# Mutations in a minibinder against a DUF167 domain-containing protein

The target was a DUF167 domain-containing protein from a Desulfurococcaceae archaeon.

Target sequence: MPLSELRESILRAIRKNLSETGEGVTLIVRVETGSNESYLTIEGDELVFKTRETSESKLNAVLVGFLSRELRIPSSRIDVVYGHRSHIKRLLVRDVGIEDLEGRLLRAIKLI

Starting binder sequence: MRRYRVYLLPEDREEEYTEEQFDRYLRRLSRRFGVRIDEDSFRPFRFRSGDREFAASSLKIDGRLIVVEELD

Computed backbone of the complex, before any changes:
């Protein structure tokens, strides 16, 4: 595939994991623990957060902290709203538009 | 003769470089960011979405994804 199509393909995959709400945008992320490295990527059109963290009780805080740093959004505007004890989590990112959040995620994604 | 396609995200810009141009580009990046950047700094990836598949190498730096593909 031409690399000129890569940006749109990444954005399309990102959009599949986002939904607009009255308060902001929800984001679905799958968490994979025990990685050698912590990063956000896309696998099979899913957003996947790979993390060194192995403690189930710390995953929500680790994910929110990571997203806050990478997206440059205060952690107080990011909450896990579903899947607190699941590796598939839904988060609400408050006071952001969907196109804005897509752009931030595009800059945050690492391909490996 | 080796040639390279260099693609930048989020900028959505593509350039084709000779081997010498690519070496010069990597030296400019190294000076700009104060770290050694060479071909080994890039990691291979495969990305699939729908019926599309991409395979290249990338480096994430300063909020940018630099994608490199060697051409025959």
């Amino acid at each position: 595939m031409p690399l000129s199509e890569l940006r749109e393909s990444i954005l399309r995959a990102i959009r599949k994991n986002l939904s607009e709400t009255g308060e902001g945008v929800t984001l679905i992320v799958r968490v994979e623990t025990g990685s050698n490295e912590s990063y956000l990527t896309i696998e099979g059109d899913e957003l996947v957060f790979k993390t060194r963290e192995t403690s189930e009780s710390k995953l929500n805080a680790v994910l929110v902290g990571f997203l806050s740093r990478e997206l440059r959004i205060p952690s107080s505007r990011i909450d896990v709203v579903y899947g607190h004890r699941s590796h598939i989590k839904r988060l609400l990112v408050r006071d952001v538009g969907i196109e804005d959040l897509e752009g931030r995620l595009l800059r945050a994604i690492k391909l490996i | 003769m080796r040639r390279y396609r260099v693609y930048l995200l989020p900028e959505d810009r593509e350039e084709e470089y000779t081997e010498e141009q690519f070496d010069r580009y990597l030296r400019r990046l190294s000076r700009r960011f104060g770290v050694r950047i060479d071909e080994d700094s890039f990691r291979p990836f495969r990305f699939r979405s729908g019926d599309r598949e991409f395979a290249a190498s990338s480096l994430k730096i300063d909020g940018r994804l630099i994608v490199v593909e060697e051409l025959d």

All structures were computer models, and all effects on binding were predicted from them rather than measured.

## Trial 1: D23R and F47L

With D23R and F47L, predicted binding was far weaker than for the starting design, which remained the current lead. F47, on binder strand 3, had rested against target L6, S9, I10 and I42, whereas leucine kept only I42. Position 23, in the binder's helix, had no stable target contact in either form, so poorer filling of this largely hydrophobic patch was the likelier cause.

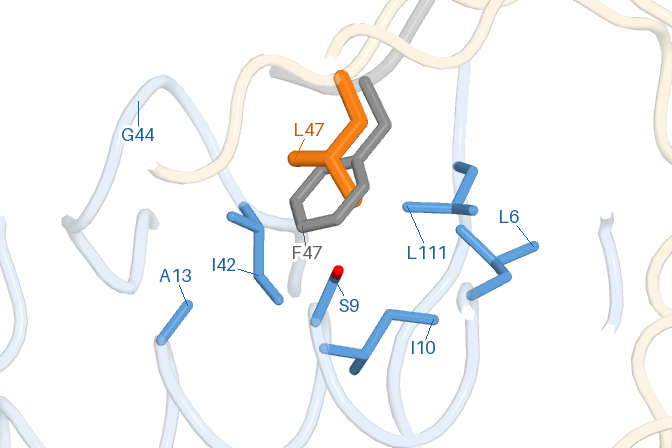
F47L, with the old side chain in gray, the new one in orange and target residues, including L6, S9, I10 and I42, in blue. Throughout, dashed lines are the polar contacts of just the one model drawn; the text counts only contacts that most of the models share.

## Trial 2: F47W and E53V

Pairing F47W with E53V greatly weakened predicted binding. Tryptophan kept the phenylalanine's partners, reached target A13 and hydrogen-bonded to target S9, while E53V, on strand 4, removed a faint contact with target M1. However, the binder shifted, and its R5, Y7 and L9 lost contact with target L3, S4 and L6, respectively. The larger ring may have fitted only at the expense of packing elsewhere.

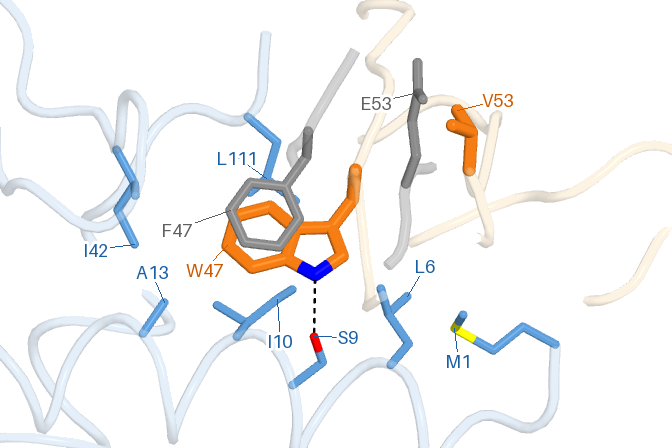
F47W and E53V with target M1, L6, S9, I10, A13 and I42.

## Trial 3: Y7Q and L9Y

Y7Q and L9Y gave much weaker predicted binding. Y7, on binder strand 1, had covered target L3, S4 and L6, and L9, in the following loop, had met target L6 and R7. The variant could not be placed reliably, so its contacts were unknown. Glutamine may have offered too little nonpolar surface, or tyrosine may have crowded the loop.

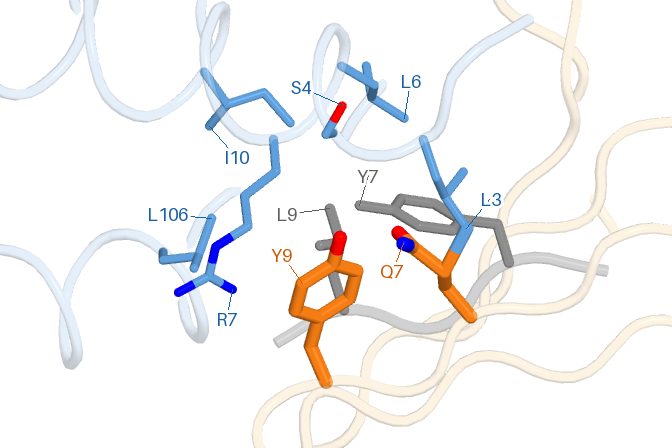
Y7Q and L9Y beside target L3, S4, L6 and R7.

## Trial 4: F45Y and F47T

After F45Y and F47T, predicted binding fell sharply. On binder strand 3, F45 had lain against target L111 and I112, and F47 against the patch around target I10. No dependable arrangement emerged for the variant. Both mutations brought hydroxyl groups to mostly nonpolar sites, where burying them would probably be costly.

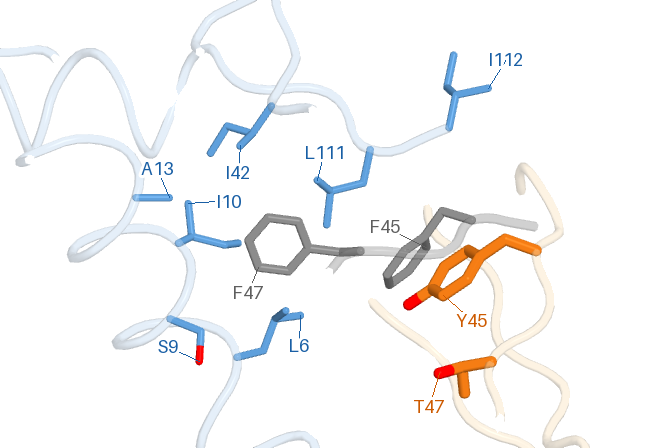
F45Y and F47T, superimposed on the earlier design's pose, with target L6, I10, I42, L111 and I112.

## Trial 5: E14R and F54L

The variant carrying E14R and F54L was predicted to bind more weakly. F54, on binder strand 4, had spanned target M1, E5, L6 and S9; leucine kept M1 and L6 and added L3, but lost E5 and S9. On strand 2, arginine settled against target S4, where glutamate had only grazed L3 and S4. Leucine may have replaced only part of the ring's coverage of the target helix.

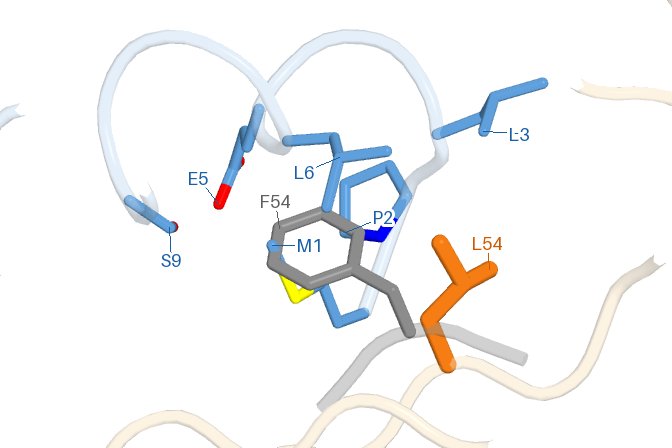
F54L among target M1, L3, E5, L6 and S9.

## Trial 6: L9Y and F47V

Combining L9Y with F47V left predicted binding far weaker. Binder L9 and F47 had both touched target L6, with F47 also reaching target S9, I10 and I42. The new complex was too uncertain to interpret, leaving extra bulk in the loop and lost bulk on strand 3 as possible causes.

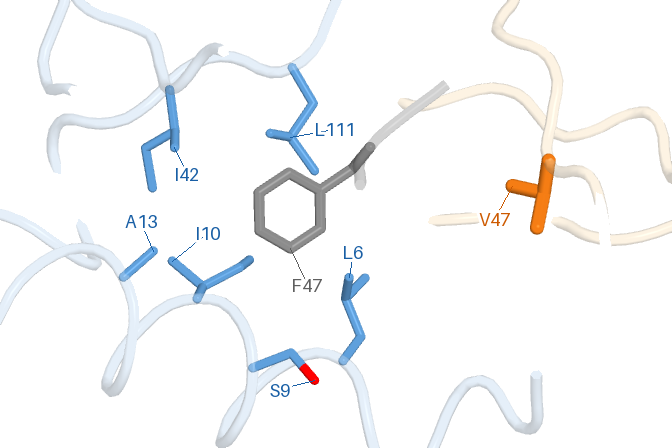
F47V, overlaid on the earlier design's pose, near target L6, S9, I10 and I42.

## Trial 7: F45H and G63N

F45H and G63N produced a large loss of predicted binding. Binder F45 had covered target L111 and I112, while G63, in a loop, had only brushed target R107. No trustworthy binding mode was found. Histidine may have been too polar for its aliphatic neighbours, or the loop may have needed glycine's flexibility.

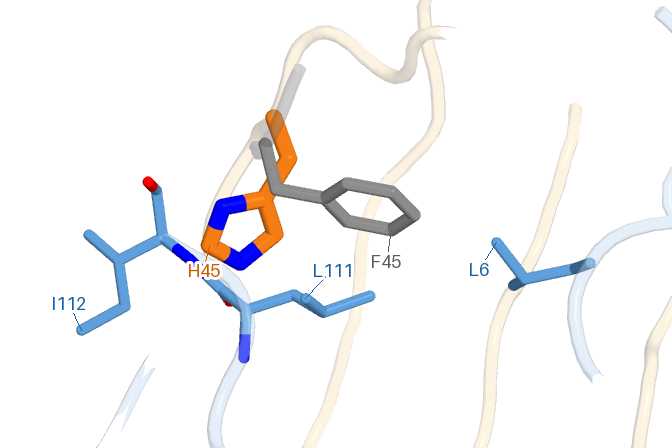
F45H, placed on the earlier design's pose, with target L6, L111 and I112.

## Trial 8: Y7A and D12L

With Y7A and D12L, predicted binding was much weaker. Alanine kept target L3 but lost S4 and L6, while leucine, on strand 2, added target S4 to the aspartate's contact with R7. Among other rearrangements, binder S58 lost its hydrogen bond to the backbone of target L111. The new contacts apparently failed to compensate for these losses.

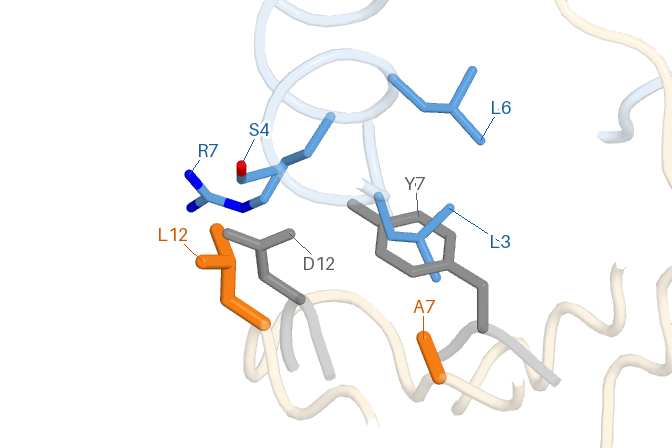
Y7A and D12L next to target L3, S4, L6 and R7.

## Trial 9: S49A and F54Y

Introducing S49A and F54Y weakened predicted binding severely. Alanine removed the strand 3 hydroxyl that had bonded to target D45, and tyrosine added one to a ring lying against target M1, E5, L6 and S9. Without a reliable model of the variant, the contacts could not show which mattered.

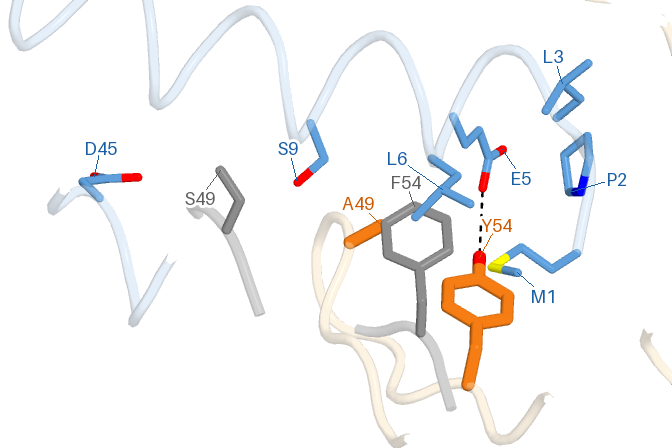
S49A and F54Y with target M1, E5, L6, S9 and D45.

## Trial 10: P44N and R52K

For P44N with R52K, the prediction was far weaker binding. R52, on binder strand 4, had touched target M1 and formed a salt bridge with target E5; lysine held neither. Position 44, on strand 3, skimmed target I112 before and after. Positive charge alone therefore seemed insufficient without arginine's reach, although removing proline could also have altered the backbone.

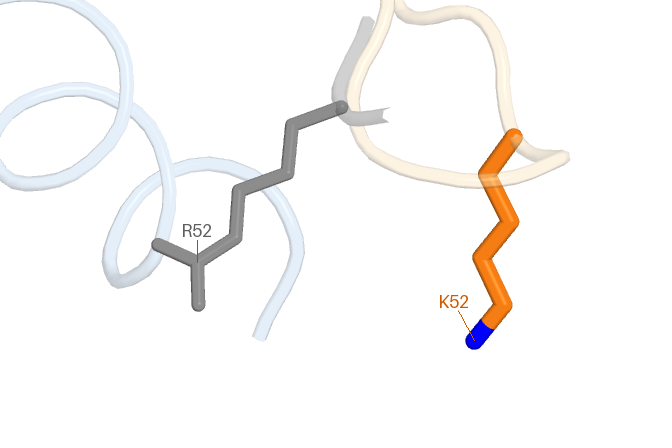
R52K, with the old binder superimposed on the new pose and no target residue near enough to draw.

## Trial 11: S58W and E69F

S58W and E69F sharply reduced predicted binding. S58, on binder strand 4, had hydrogen-bonded to the backbone of target L111, and E69, on strand 5, had just reached target L3. The variant's placement was uncertain, but tryptophan may have been too large for a site beside the target backbone.

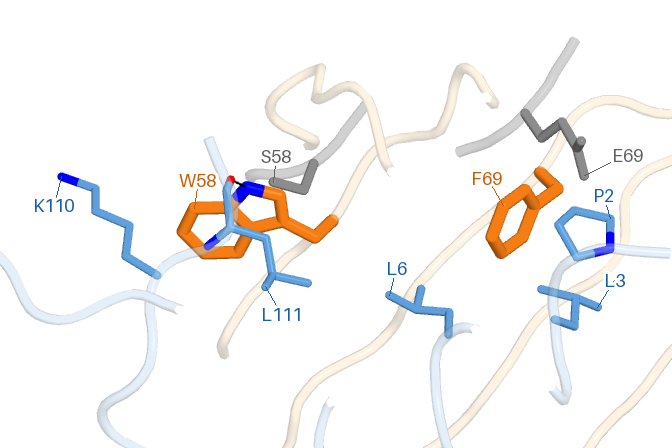
S58W and E69F near target L3, L6, K110 and L111.

## Trial 12: R5L and E69Q

R5L and E69Q left predicted binding about the same, and the starting design stayed the current lead. On strand 1, leucine lay against target L3 as arginine had, while glutamine made fuller contact with L3 than glutamate. A positive charge at binder position 5 thus appeared dispensable, at least alongside Q69.

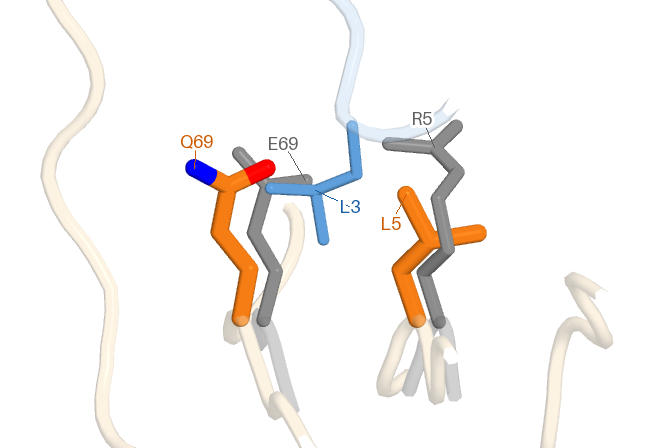
R5L and E69Q with target L3.

## Trial 13: P10I and E69Q

P10I with E69Q made predicted binding stronger, and this variant became the current lead. Isoleucine preserved the loop's backbone hydrogen bond to target R7 and its contacts with target L106 and R107, while glutamine again closed on target L3. Binder L9 gained a backbone hydrogen bond to target R7 and a contact with L106, and binder F45 reached target L6. In exchange, binder Y7 left target S4 and L6, and binder R43 lost its salt bridge with target E37. Replacing the rigid proline may have let the loop settle better, though neither mutation was tested alone.

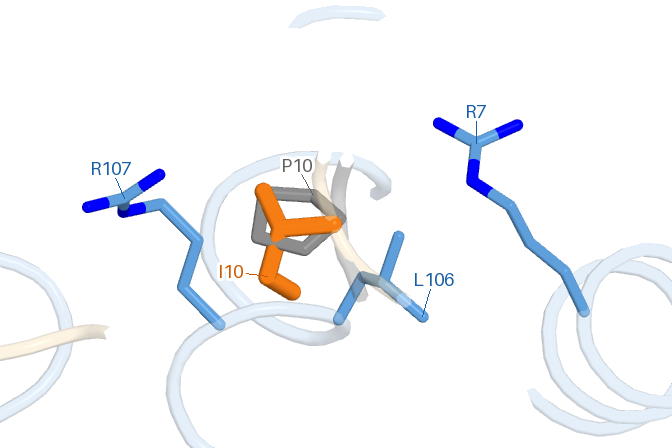
P10I beside target R7, L106 and R107.

## Trial 14: S49D and L65A

Adding S49D and L65A to the current lead left predicted binding essentially unchanged, and neither was kept. Aspartate traded the serine's hydrogen bond to target D45 for one to target S9 and a salt bridge with target R12, but sat near the like charge of D45. Alanine, on strand 5, lost the leucine's contact with target L111. Gains and losses may have cancelled.

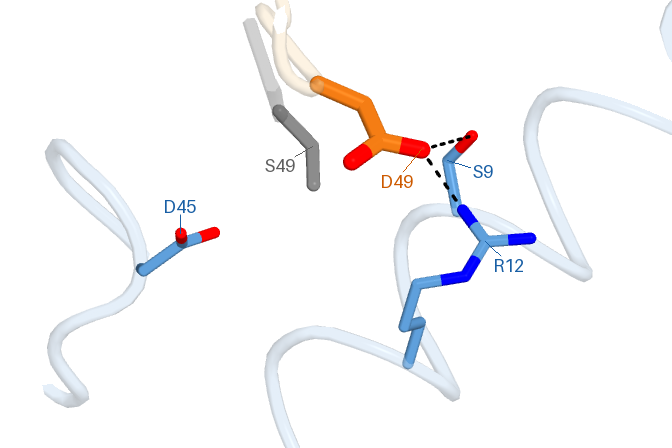
S49D among target S9, R12 and D45.

## Trial 15: E53V and S58N

With E53V and S58N, predicted binding grew stronger, and both joined P10I and E69Q in the current lead. Binder S58 had by then only a marginal contact with target L111, and asparagine restored the hydrogen bond to its backbone. Binder S49 also gained a hydrogen bond to target S9. Position 53 had no lasting target contact before or after, so the longer reach of asparagine was the more direct explanation, although valine may have stabilized strand 4.

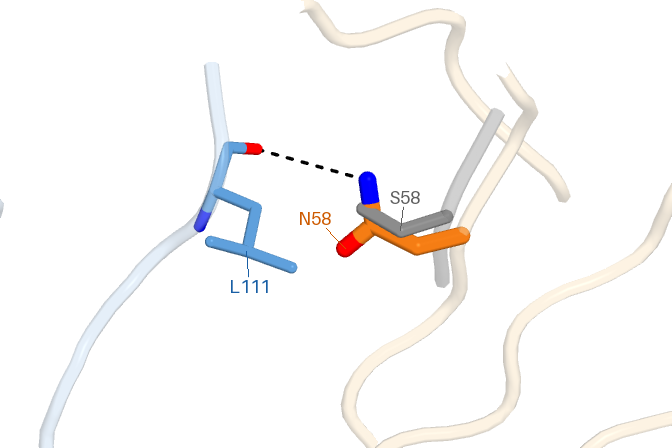
S58N next to target L111.

## Trial 16: R5E and E14N

R5E and E14N made predicted binding far weaker than that of the current lead. Glutamate still met target L3, and position 14 merely moved its slight contact from target L3 to S4. Elsewhere, hydrogen bonds disappeared between binder Y7 and the target L3 backbone, and between the binder I10 backbone and target R7. The charge reversal may have disturbed this edge indirectly, but the mutated residues' own contacts explained little.

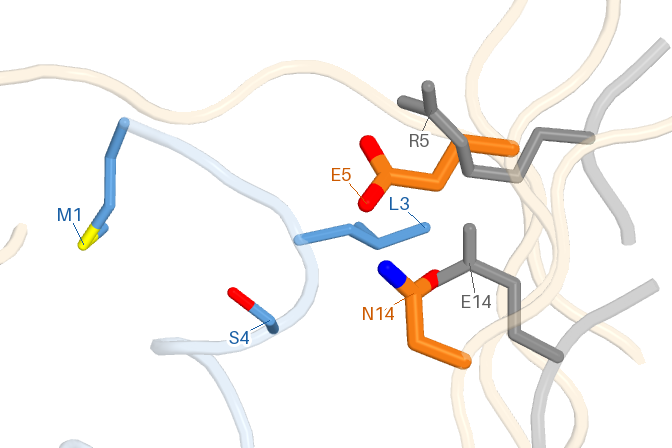
R5E and E14N with target M1, L3 and S4.

## Trial 17: L9V and F47V

L9V together with F47V caused a steep drop in predicted binding. Binder V9 kept its contact and backbone hydrogen bond with target R7 but lost target L6 and L106. Binder V47 retained target L6 and gave up S9, I10 and I42. Although hydrophobic, valine appeared too short to cover either site.

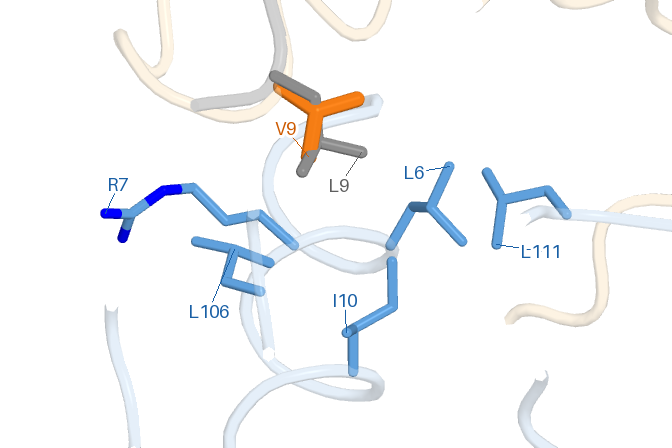
L9V near target L6, R7, I10 and L106.

## Trial 18: R5E and S49A

The combination of R5E and S49A was predicted to bind much more weakly. In the current lead, R5 leaned on target L3 and S49 hydrogen-bonded to target S9. The variant had no well-defined position on the target. Each mutation had already accompanied a large predicted loss, so the negative charge, the missing hydroxyl or both could have been responsible.

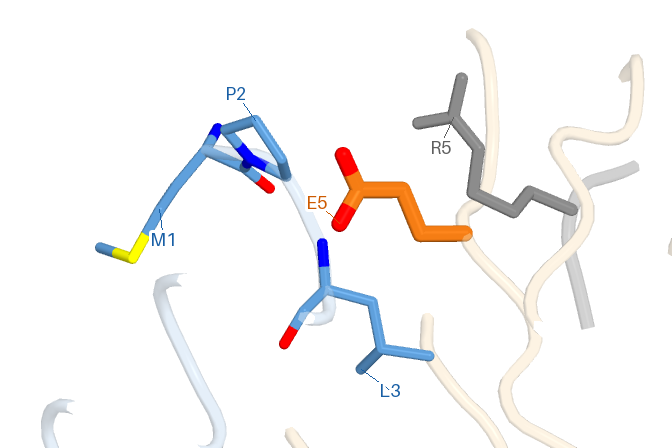
R5E beside target M1, P2 and L3.

## Trial 19: Y7L and F47V

Y7L and F47V gave weaker predicted binding, and the current lead was retained. Leucine still touched target L3 but lost the tyrosine's hydrogen bond to its backbone and the contact with target R7. Valine only grazed target L6, leaving S9, I10 and I42 uncovered. A new salt bridge between binder D12 and target R7 may have softened the loss.

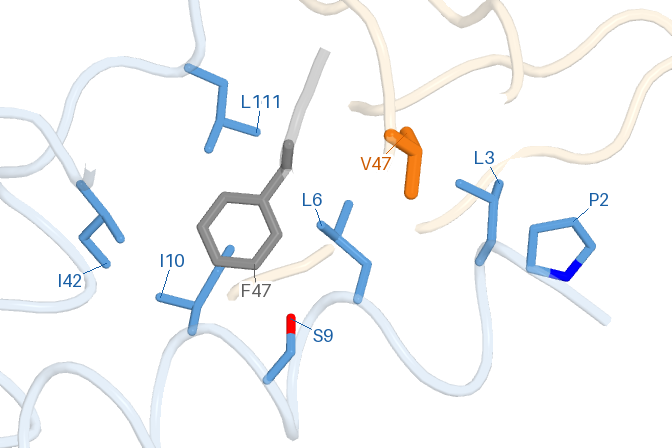
F47V with target L6, S9, I10 and I42.

## The final design and what the predictions favored

The best design came from trial 15 and carried P10I, E53V, S58N and E69Q. Its interface was modelled with confidence, and its predicted binding was far stronger than that of the starting design.

Final binder sequence: MRRYRVYLLIEDREEEYTEEQFDRYLRRLSRRFGVRIDEDSFRPFRFRSGDRVFAASNLKIDGRLIVVQELD

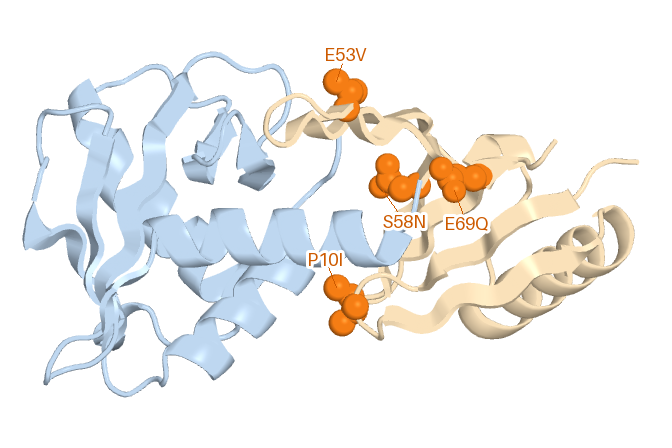
The final complex, with the target in pale blue, the binder in pale orange and the side chains changed from the start as orange spheres.

The predictions favored well-fitted hydrophobic side chains across the target's N-terminal helix and C-terminal tail. Binder F47 covered target L6, S9, I10 and I42; F45 bridged target L6, L111 and I112; and F54 met target M1, E5 and L6. Tyrosine at binder position 7 both covered and hydrogen-bonded to target L3, while leucine at 9 and isoleucine at 10 seated the loop against target R7 and L106.

Around this core, they favored polar groups able to reach a partner: binder R52 for target E5, a hydrogen-bonding residue at 49 for target S9, and binder N58 and K60 for the target backbone at L111 and from R107 to I109. Neutral Q69 suited the surface of target L3.

Because mutations always came in pairs, the cautions remained inferences. The predictions argued against shrinking or enlarging binder F47, making F45 more polar, replacing Y7, L9, R52 or F54, and placing glutamate at 5, alanine at 49 or tryptophan at 58. They favored keeping the aromatic core intact and refining the contacts at its edges.